The target is a transposase IS30-like HTH domain-containing protein from Leuconostoc.

Target sequence: MTSLSSQERTVIQTLLELNYSVRAIARFINRSPATVSVEIHQVTPYKADIAHALALKKRHLRGRHHTH

Starting antibody Fv (each chain numbered sequentially; H: marks heavy, L: light, and target residues have no prefix): VH: EVQLVESGPALVKPTQTLTLTCSFSGFSLSTEVLLVSWIRQPPGKALEWLALILSRGGDPYITYSSSLKTRLTISKDTSKSQVVLTMTNMDPVDTATYYCARGLPADRPDNFPFDLWGRGTLVTVSS VL: QPVLTQPPSASGTPGQRVTISCSGSSSNIGRYDVSWYQQVPGTAPKLLIYGNNKRASGVPDRFSGSKSATSASLAISGLQSEDEADYYCAADGGDYNRLIVFGGGTKLTVL

The two are predicted to dock like this:
Amino acid sequence: MTSLSSQERTVIQTLLELNYSVRAIARFINRSPATVSVEIHQVTPYKADIAHALALKKRHLRGRHHTH
Amino acid sequence: EVQLVESGPALVKPTQTLTLTCSFSGFSLSTEVLLVSWIRQPPGKALEWLALILSRGGDPYITYSSSLKTRLTISKDTSKSQVVLTMTNMDPVDTATYYCARGLPADRPDNFPFDLWGRGTLVTVSS
Amino acid sequence: QPVLTQPPSASGTPGQRVTISCSGSSSNIGRYDVSWYQQVPGTAPKLLIYGNNKRASGVPDRFSGSKSATSASLAISGLQSEDEADYYCAADGGDYNRLIVFGGGTKLTVL
């Protein structure tokens, strides 16, 4: 499974604000409901820019071992 | 009132590239979510979904019908309140009425119903 | 074969109740909500039903929707001449490649 993109996180936030279900959001971006559920609970209330910055920080620390 | 209007050429020759524009009025692209699809209908046949764009003032999220994705490009022009669809290598089987339609989430739906449609624009592809 | 199958035609007389079916599978209709559209010839489609059974704004209560695990149904009670139109169901196709799928359409004739 690839990491969520900035665009995908923006969609998650947008659809949450429009009261879409986790299942509908997951289907829209073609991800599992579990992936979306884990994502939205990383930051409360969910903010895509904050969540993406956290993901980039985590990936930078690991990327030295897994980069292409 | 929110409105969608399609525009583009009525006649296209085979192999040419089709460019269609969906213009909206009655809402602000800077503050509102844009969820728009393109849908076509060949004469006397069923509706076929082509592409959608979801935008909230920044870089849009875009997806295409898998069968047509190599021929389609969808984009937005915020300054003109427009969504643009481009379809390459037109063929007579692509003759259809092309619609743009808004998907509206209203009471936590598990899908994206199209609650507002443009009038459609007929595109004929012939030599 | 189409993902969502509708009868190509249906008919009724004024005042009757008519139903239009939309047959799919457990992976599409069984998993995702169904919407219904009315299309008067020469005009754009209009949303009638969303969320399986919820009427869109301005739609008379004589239109109703329902679904089971593999099929959906649109019912029109008190049939009127202006109900003569094409009717389409729509749902998620249930696979990665078909996010939005329409049925083949049903031409309703009011006799």

All structures and binding outcomes here are predictions from modeled complexes, not measurements.

## Mutant 1

H:F112R/L:Y32H/L:G94T replaces a phenylalanine resting on Y20 and F28, a tyrosine against R27 and a glycine grazing R27. With these replacements, the binder likely ranks below the parent, which is the best design so far. No reliable pose emerges. Charge in an aromatic patch may be costly, though any replacement could be responsible.

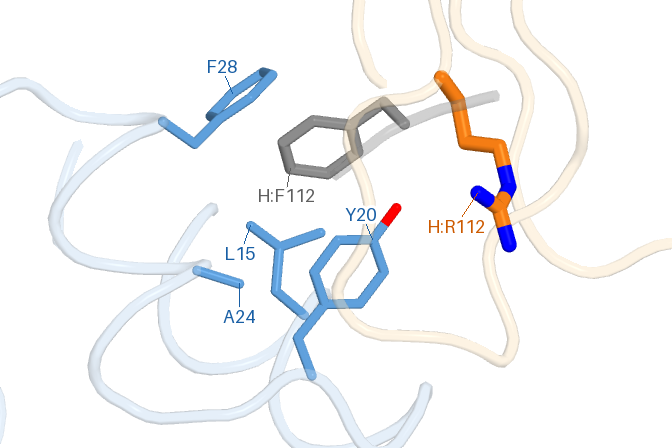
H:F112R near L15, Y20, A24 and F28, with the old side chain gray, the new one orange and target residues blue. In every panel, a dashed line is a polar contact in that particular model; some don't hold up in repeat predictions, and the text doesn't count them.

## Mutant 2

In H:L54M/H:P105V/H:F112M, the old leucine contacts V11, L15 and F28, the proline brushes L18 and Y20, and the phenylalanine meets Y20 and F28. The combination likely makes binding neither tighter nor looser, so the parent stays. H:M54 trades F28 for T14, H:V105 settles on L18, and H:M112 keeps only F28. Hydrophobic gains and losses may cancel.

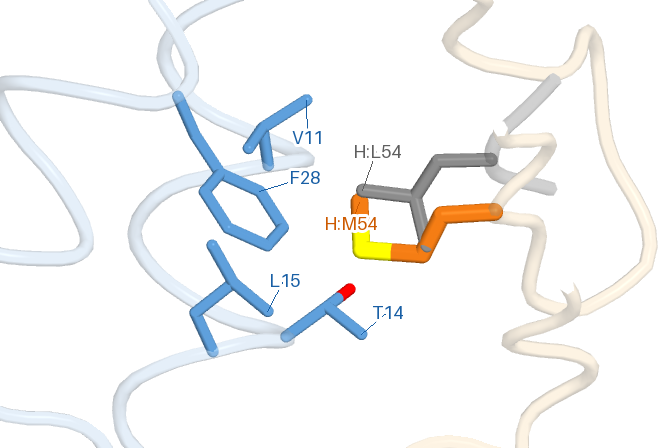
H:L54M with V11, T14, L15 and F28.

## Mutant 3

L:D95L/L:Y96D/L:L99P alters CDR-L3, where L:D95 makes a backbone hydrogen bond with R27, L:Y96 touches N30 and L:L99 lies against R27. Predicted affinity goes down, and the pose is uncertain. Proline restricts the backbone and might distort this loop, but its effect is not isolated.

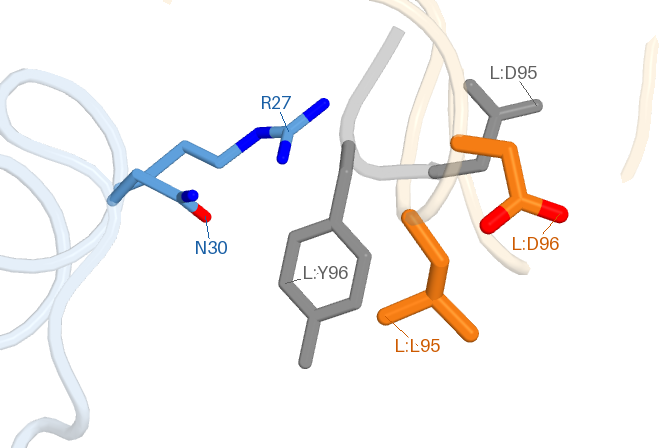
L:Y96D and L:D95L with R27 and N30.

## Mutant 4

H:Y61L/H:P105I replaces the tyrosine spanning V11, F28 and I29 and the proline at the edge of L18 and Y20. This mutant is expected to keep the parent's affinity and is not adopted. H:L61 retains V11 and F28, while H:I105 only skims L18. Leucine apparently supplies enough of the tyrosine's nonpolar surface.

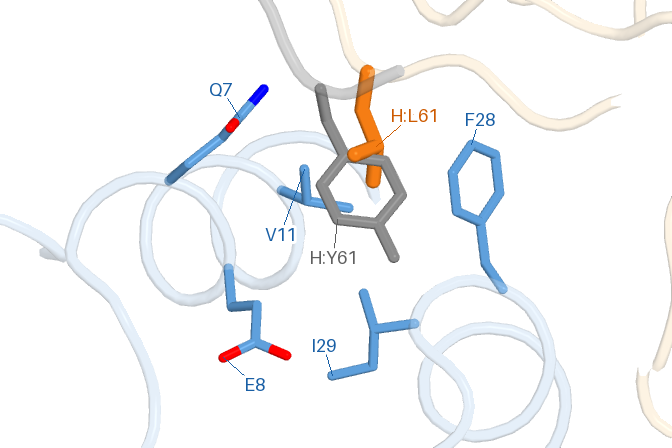
H:Y61L with Q7, E8, V11, F28 and I29.

## Mutant 5

H:L35K/H:Y61R/L:L99I changes a leucine just reaching Y20, the tyrosine on V11, F28 and I29, and the leucine on R27. In predicted binding, the advantage goes to the parent. The mutant has no dependable pose, plausibly because lysine and arginine bring charge to a largely hydrophobic surface.

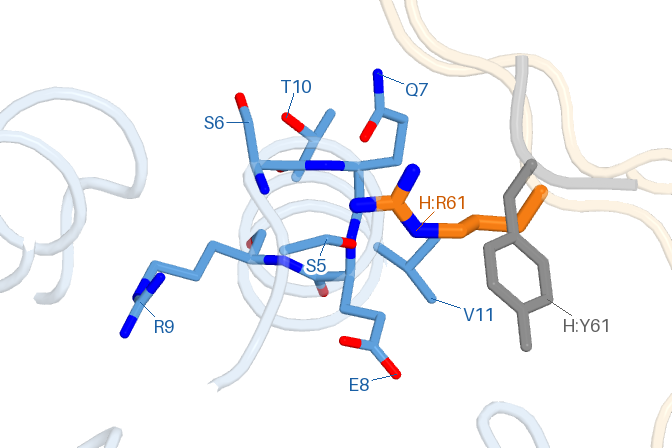
H:Y61R, overlaid on the parent's pose, beside the target stretch from S5 to V11.

## Mutant 6

In H:L52W/L:R31H/L:G94L, the original leucine sits on F28, the arginine forms a backbone hydrogen bond with R23 despite their like charges, and the glycine grazes R27. The set reads as a predicted loss for binding. The model cannot place it confidently; tryptophan or leucine may crowd the interface.

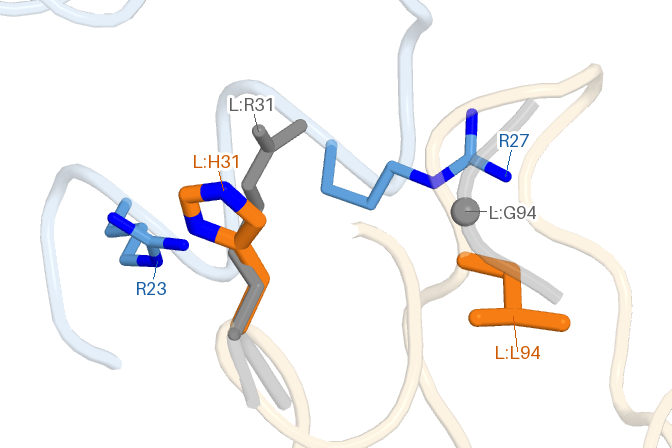
L:R31H and L:G94L, overlaid on the parent's pose, with R23 and R27.

## Mutant 7

H:P105E/L:L99E puts glutamates in place of the proline near L18 and Y20 and the leucine against R27. With both, the binder likely ranks below the parent. No convincing pose results. Glutamate could in principle pair with R27, but leucine's nonpolar contact may matter more.

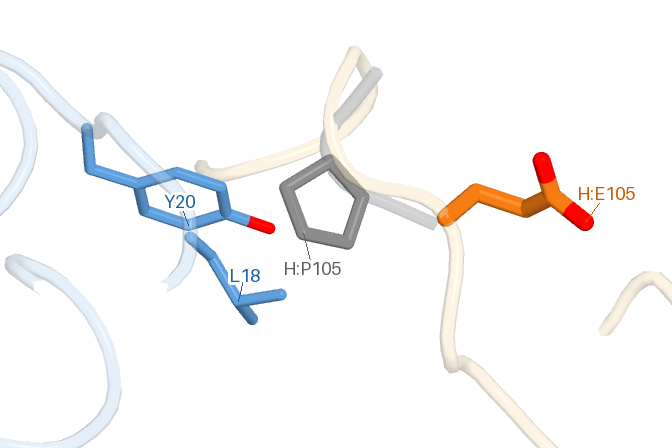
H:P105E with L18 and Y20.

## Mutant 8

H:G103P replaces a CDR-H3 glycine that has no consistent target contact. It likely makes a far tighter binder, and becomes the parent. The proline itself only brushes Y20. Elsewhere, H:R56 gains a hydrogen bond to T14 and H:D59 a backbone hydrogen bond with Q7, while H:V33 loses L18. Proline probably acts indirectly, stiffening the loop in a shape that seats the antibody better.

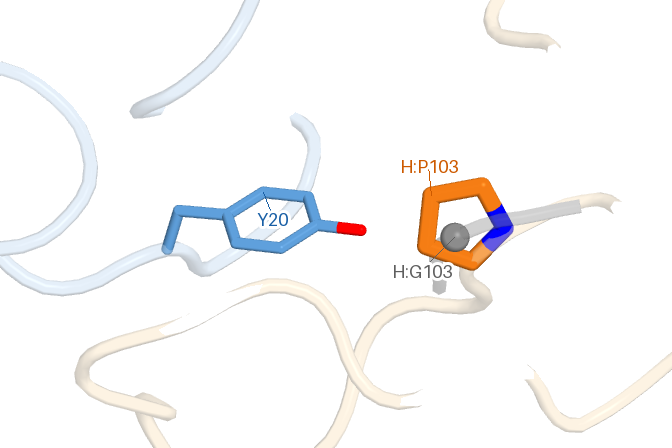
H:G103P beside Y20, with the old binder overlaid on the new pose.

## Mutant 9

H:P103E/L:R98L replaces that proline and an arginine with a backbone hydrogen bond to R27. Predicted affinity goes down sharply, with no trustworthy pose. Losing the proline's constraint is a likely cause, although L:R98L may contribute.

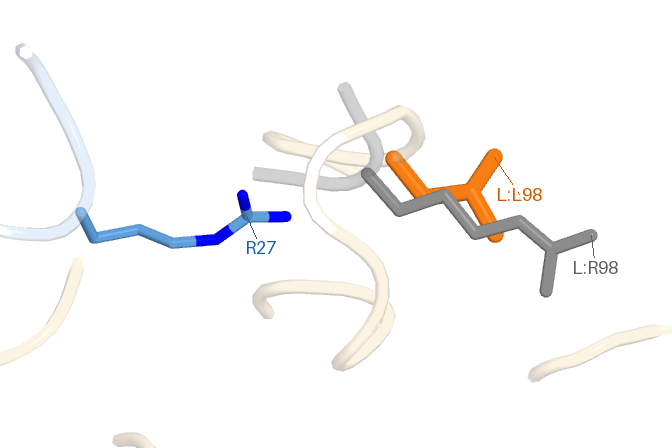
L:R98L with R27.

## Mutant 10

H:L35W/H:P105L/L:R98Q changes the leucine on Y20, the proline skimming L18, N19 and Y20, and the arginine bonded to R27. The mutant is expected to match the parent's affinity, and the parent stays. H:W35 reaches L15, L18, Y20 and F28, H:L105 meets L18, and L:Q98 keeps the backbone bond. However, H:L54 loses T14 and L15, so the larger ring may redistribute packing more than add to it.

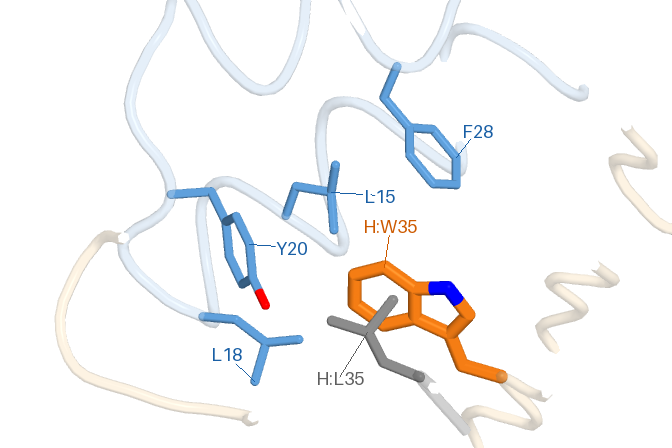
H:L35W with L15, L18, Y20 and F28.

## Mutant 11

L:D92V/L:L99Y replaces the aspartate salt-bridged to R27 and the leucine against that same arginine. The predicted comparison strongly favors the parent, and the mutant's pose is unresolved. Valine cannot pair with R27's charge, and tyrosine may be too bulky beside it.

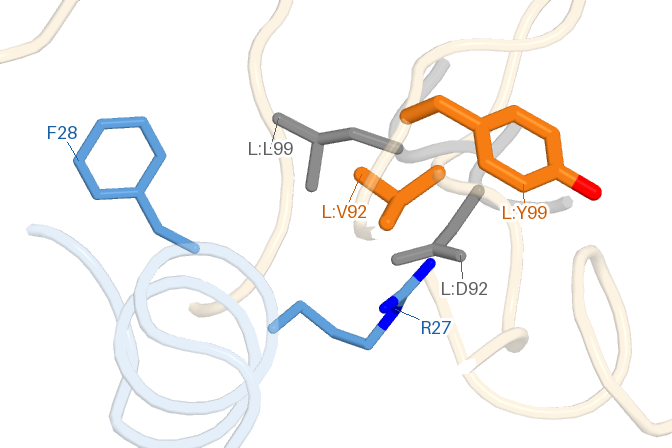
L:L99Y and L:D92V, overlaid on the parent's pose, with R27 and F28.

## Mutant 12

In H:Y61N/H:L104F/H:F112I, the old tyrosine covers Q7, V11, F28 and I29 and hydrogen-bonds to the I29 backbone. The leucine grazes Y20, and the phenylalanine contacts Y20 and F28. This is a large predicted loss for binding. H:N61 keeps only F28, H:F104 makes no lasting contact, and H:I112 hardly reaches F28. Thinner coverage of the hydrophobic face probably explains it.

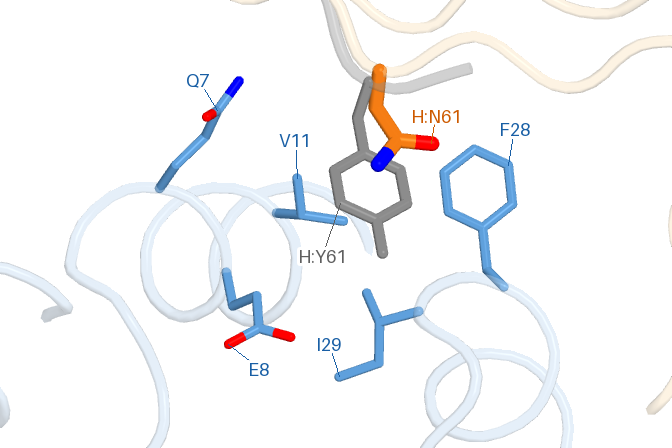
H:Y61N with Q7, E8, V11, F28 and I29.

## Mutant 13

H:F112L/L:Y96L replaces the ring on Y20 and F28 and a tyrosine lightly touching R27 and N30. With these leucines, the binder likely ranks below the parent. L:L96 contacts N30 and H:L112 holds F28, but both H:L112 and H:L35 lose Y20. Uncovering Y20 may be the cost, though methionine at H:112 also lost it in mutant 2, a tie with different accompanying replacements.

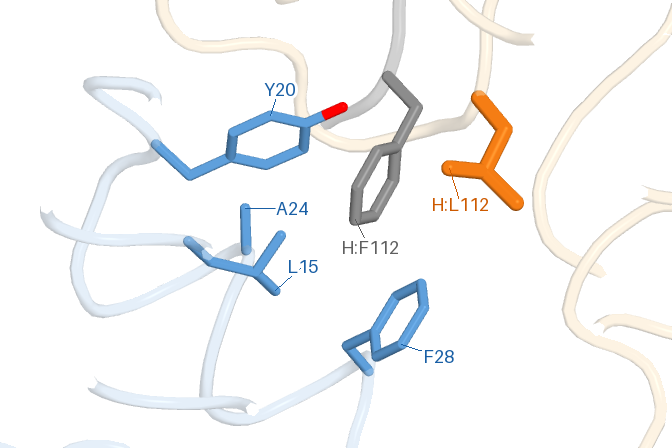
H:F112L with L15, Y20, A24 and F28.

## Mutant 14

H:P109L/L:D95S changes a proline that rests on Y20 and hydrogen-bonds to S21 through its backbone, plus the aspartate with a backbone bond to R27. The pair likely makes a tighter binder and is carried forward. Both positions keep their backbone bonds, and H:109 loses its Y20 packing in this model. These contacts do not explain the gain.

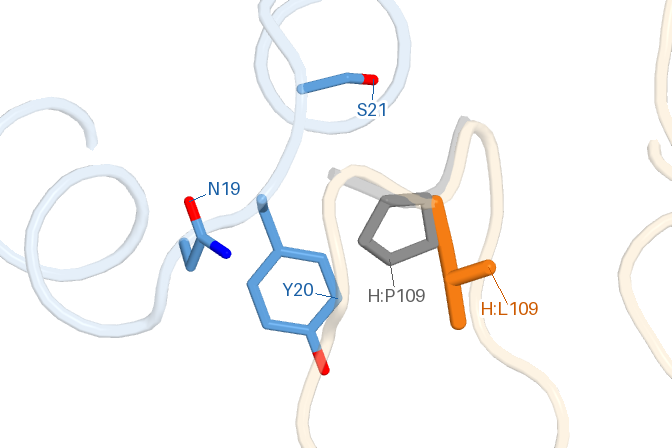
H:P109L with N19, Y20 and S21.

## Mutant 15

H:P105R/L:Y96D/L:R98T replaces a proline now without stable contact, the tyrosine on N30 and an arginine now only brushing R27. Predicted affinity goes up, and this mutant becomes the parent. H:R105 lies against L18, L:D96 and L:T98 form backbone hydrogen bonds with R27, and H:A106 and H:L109 take over backbone bonding to N19 from H:R108. A more negative CDR-L3 may suit the basic R23/R27 patch. L:Y96D also appeared in mutant 3, so its effect may depend on context or have been masked there.

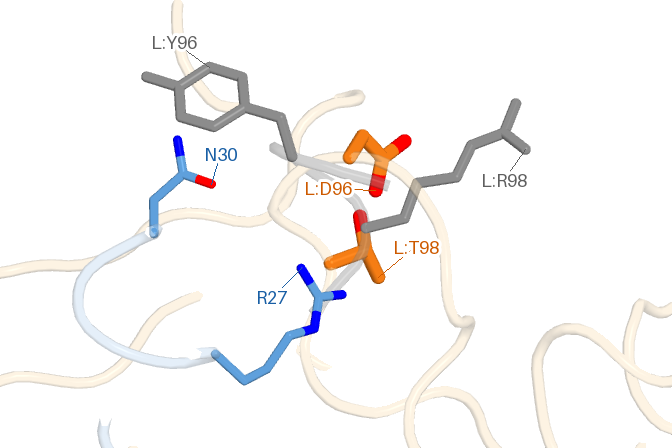
L:Y96D and L:R98T with R27 and N30.

## Mutant 16

In H:L52F/H:L54W/H:L109S, the parent's H:L52 touches F28 and H:L54 covers V11, T14, L15 and F28. H:L109 rests on Y20 in this parent and pairs with the N19 and S21 backbones. The mutant is expected to lose much affinity and is dropped. H:F52 keeps F28, H:W54 exchanges L15 for T10, and H:S109 keeps S21 but loses N19 and Y20. The larger rings may fit poorly, and serine offers little nonpolar surface.

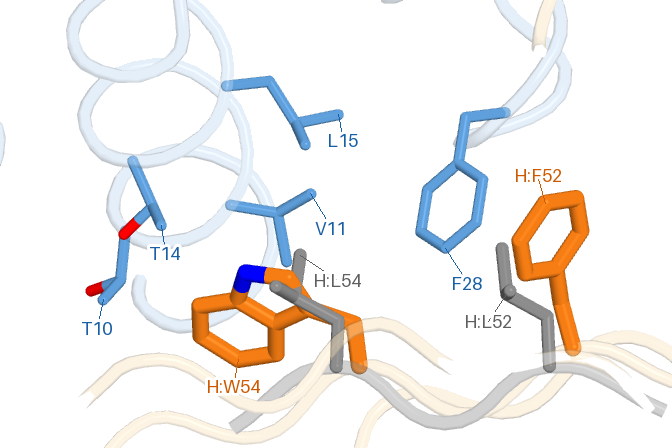
H:L54W and H:L52F with T10, V11, T14, L15 and F28.

## What the target wants

The best design is mutant 15, carrying H:G103P/H:P105R/H:P109L/L:D95S/L:Y96D/L:R98T. It is predicted to bind far better than the start, with moderate confidence in the modeled interface.

Final sequence: VH: EVQLVESGPALVKPTQTLTLTCSFSGFSLSTEVLLVSWIRQPPGKALEWLALILSRGGDPYITYSSSLKTRLTISKDTSKSQVVLTMTNMDPVDTATYYCARPLRADRLDNFPFDLWGRGTLVTVSS VL: QPVLTQPPSASGTPGQRVTISCSGSSSNIGRYDVSWYQQVPGTAPKLLIYGNNKRASGVPDRFSGSKSATSASLAISGLQSEDEADYYCAADGGSDNTLIVFGGGTKLTVL

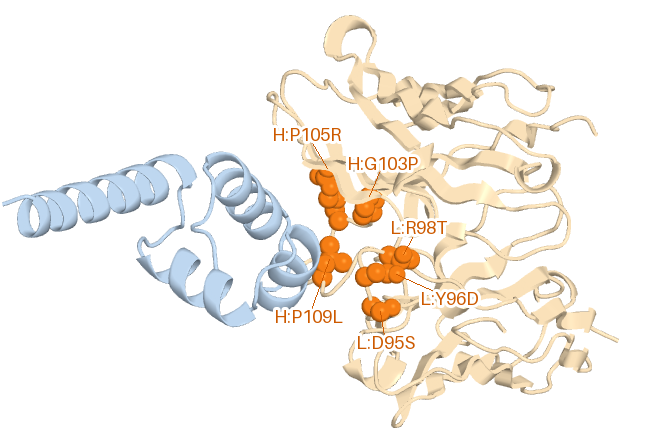
The final complex, with the target pale blue, the binder pale orange and side chains that differ from the start as orange spheres.

The predictions favor hydrophobic coverage of V11, L15, Y20, F28 and I29. Leucines at H:35, H:52 and H:54, tyrosine at H:61 and phenylalanine at H:112 provide it. Some nonpolar alternatives, including leucine at H:61 and tryptophan at H:35, appear tolerated in combination without a net gain. At the edge, H:R56 bonds to T14 and forms a salt bridge with E17.

In CDR-H3, proline at H:103 is the only replacement shown to help the prediction on its own. The loop bonds to N19 and S21, largely through its backbone, and H:105 accepts several side chains with nonpolar length beside L18.

The light chain surrounds R27, where the predictions favor an acidic L:D92, an aromatic L:Y32, leucine at L:99 and backbone hydrogen bonds from CDR-L3. Every mutant altering L:99 ranks lower.

The predictions argue against charged or small polar residues on the hydrophobic face, large rings at H:52, and losing H:P103 or the L:D92 salt bridge. These cautions all come from combined replacements, so the blame on any one residue is an inference.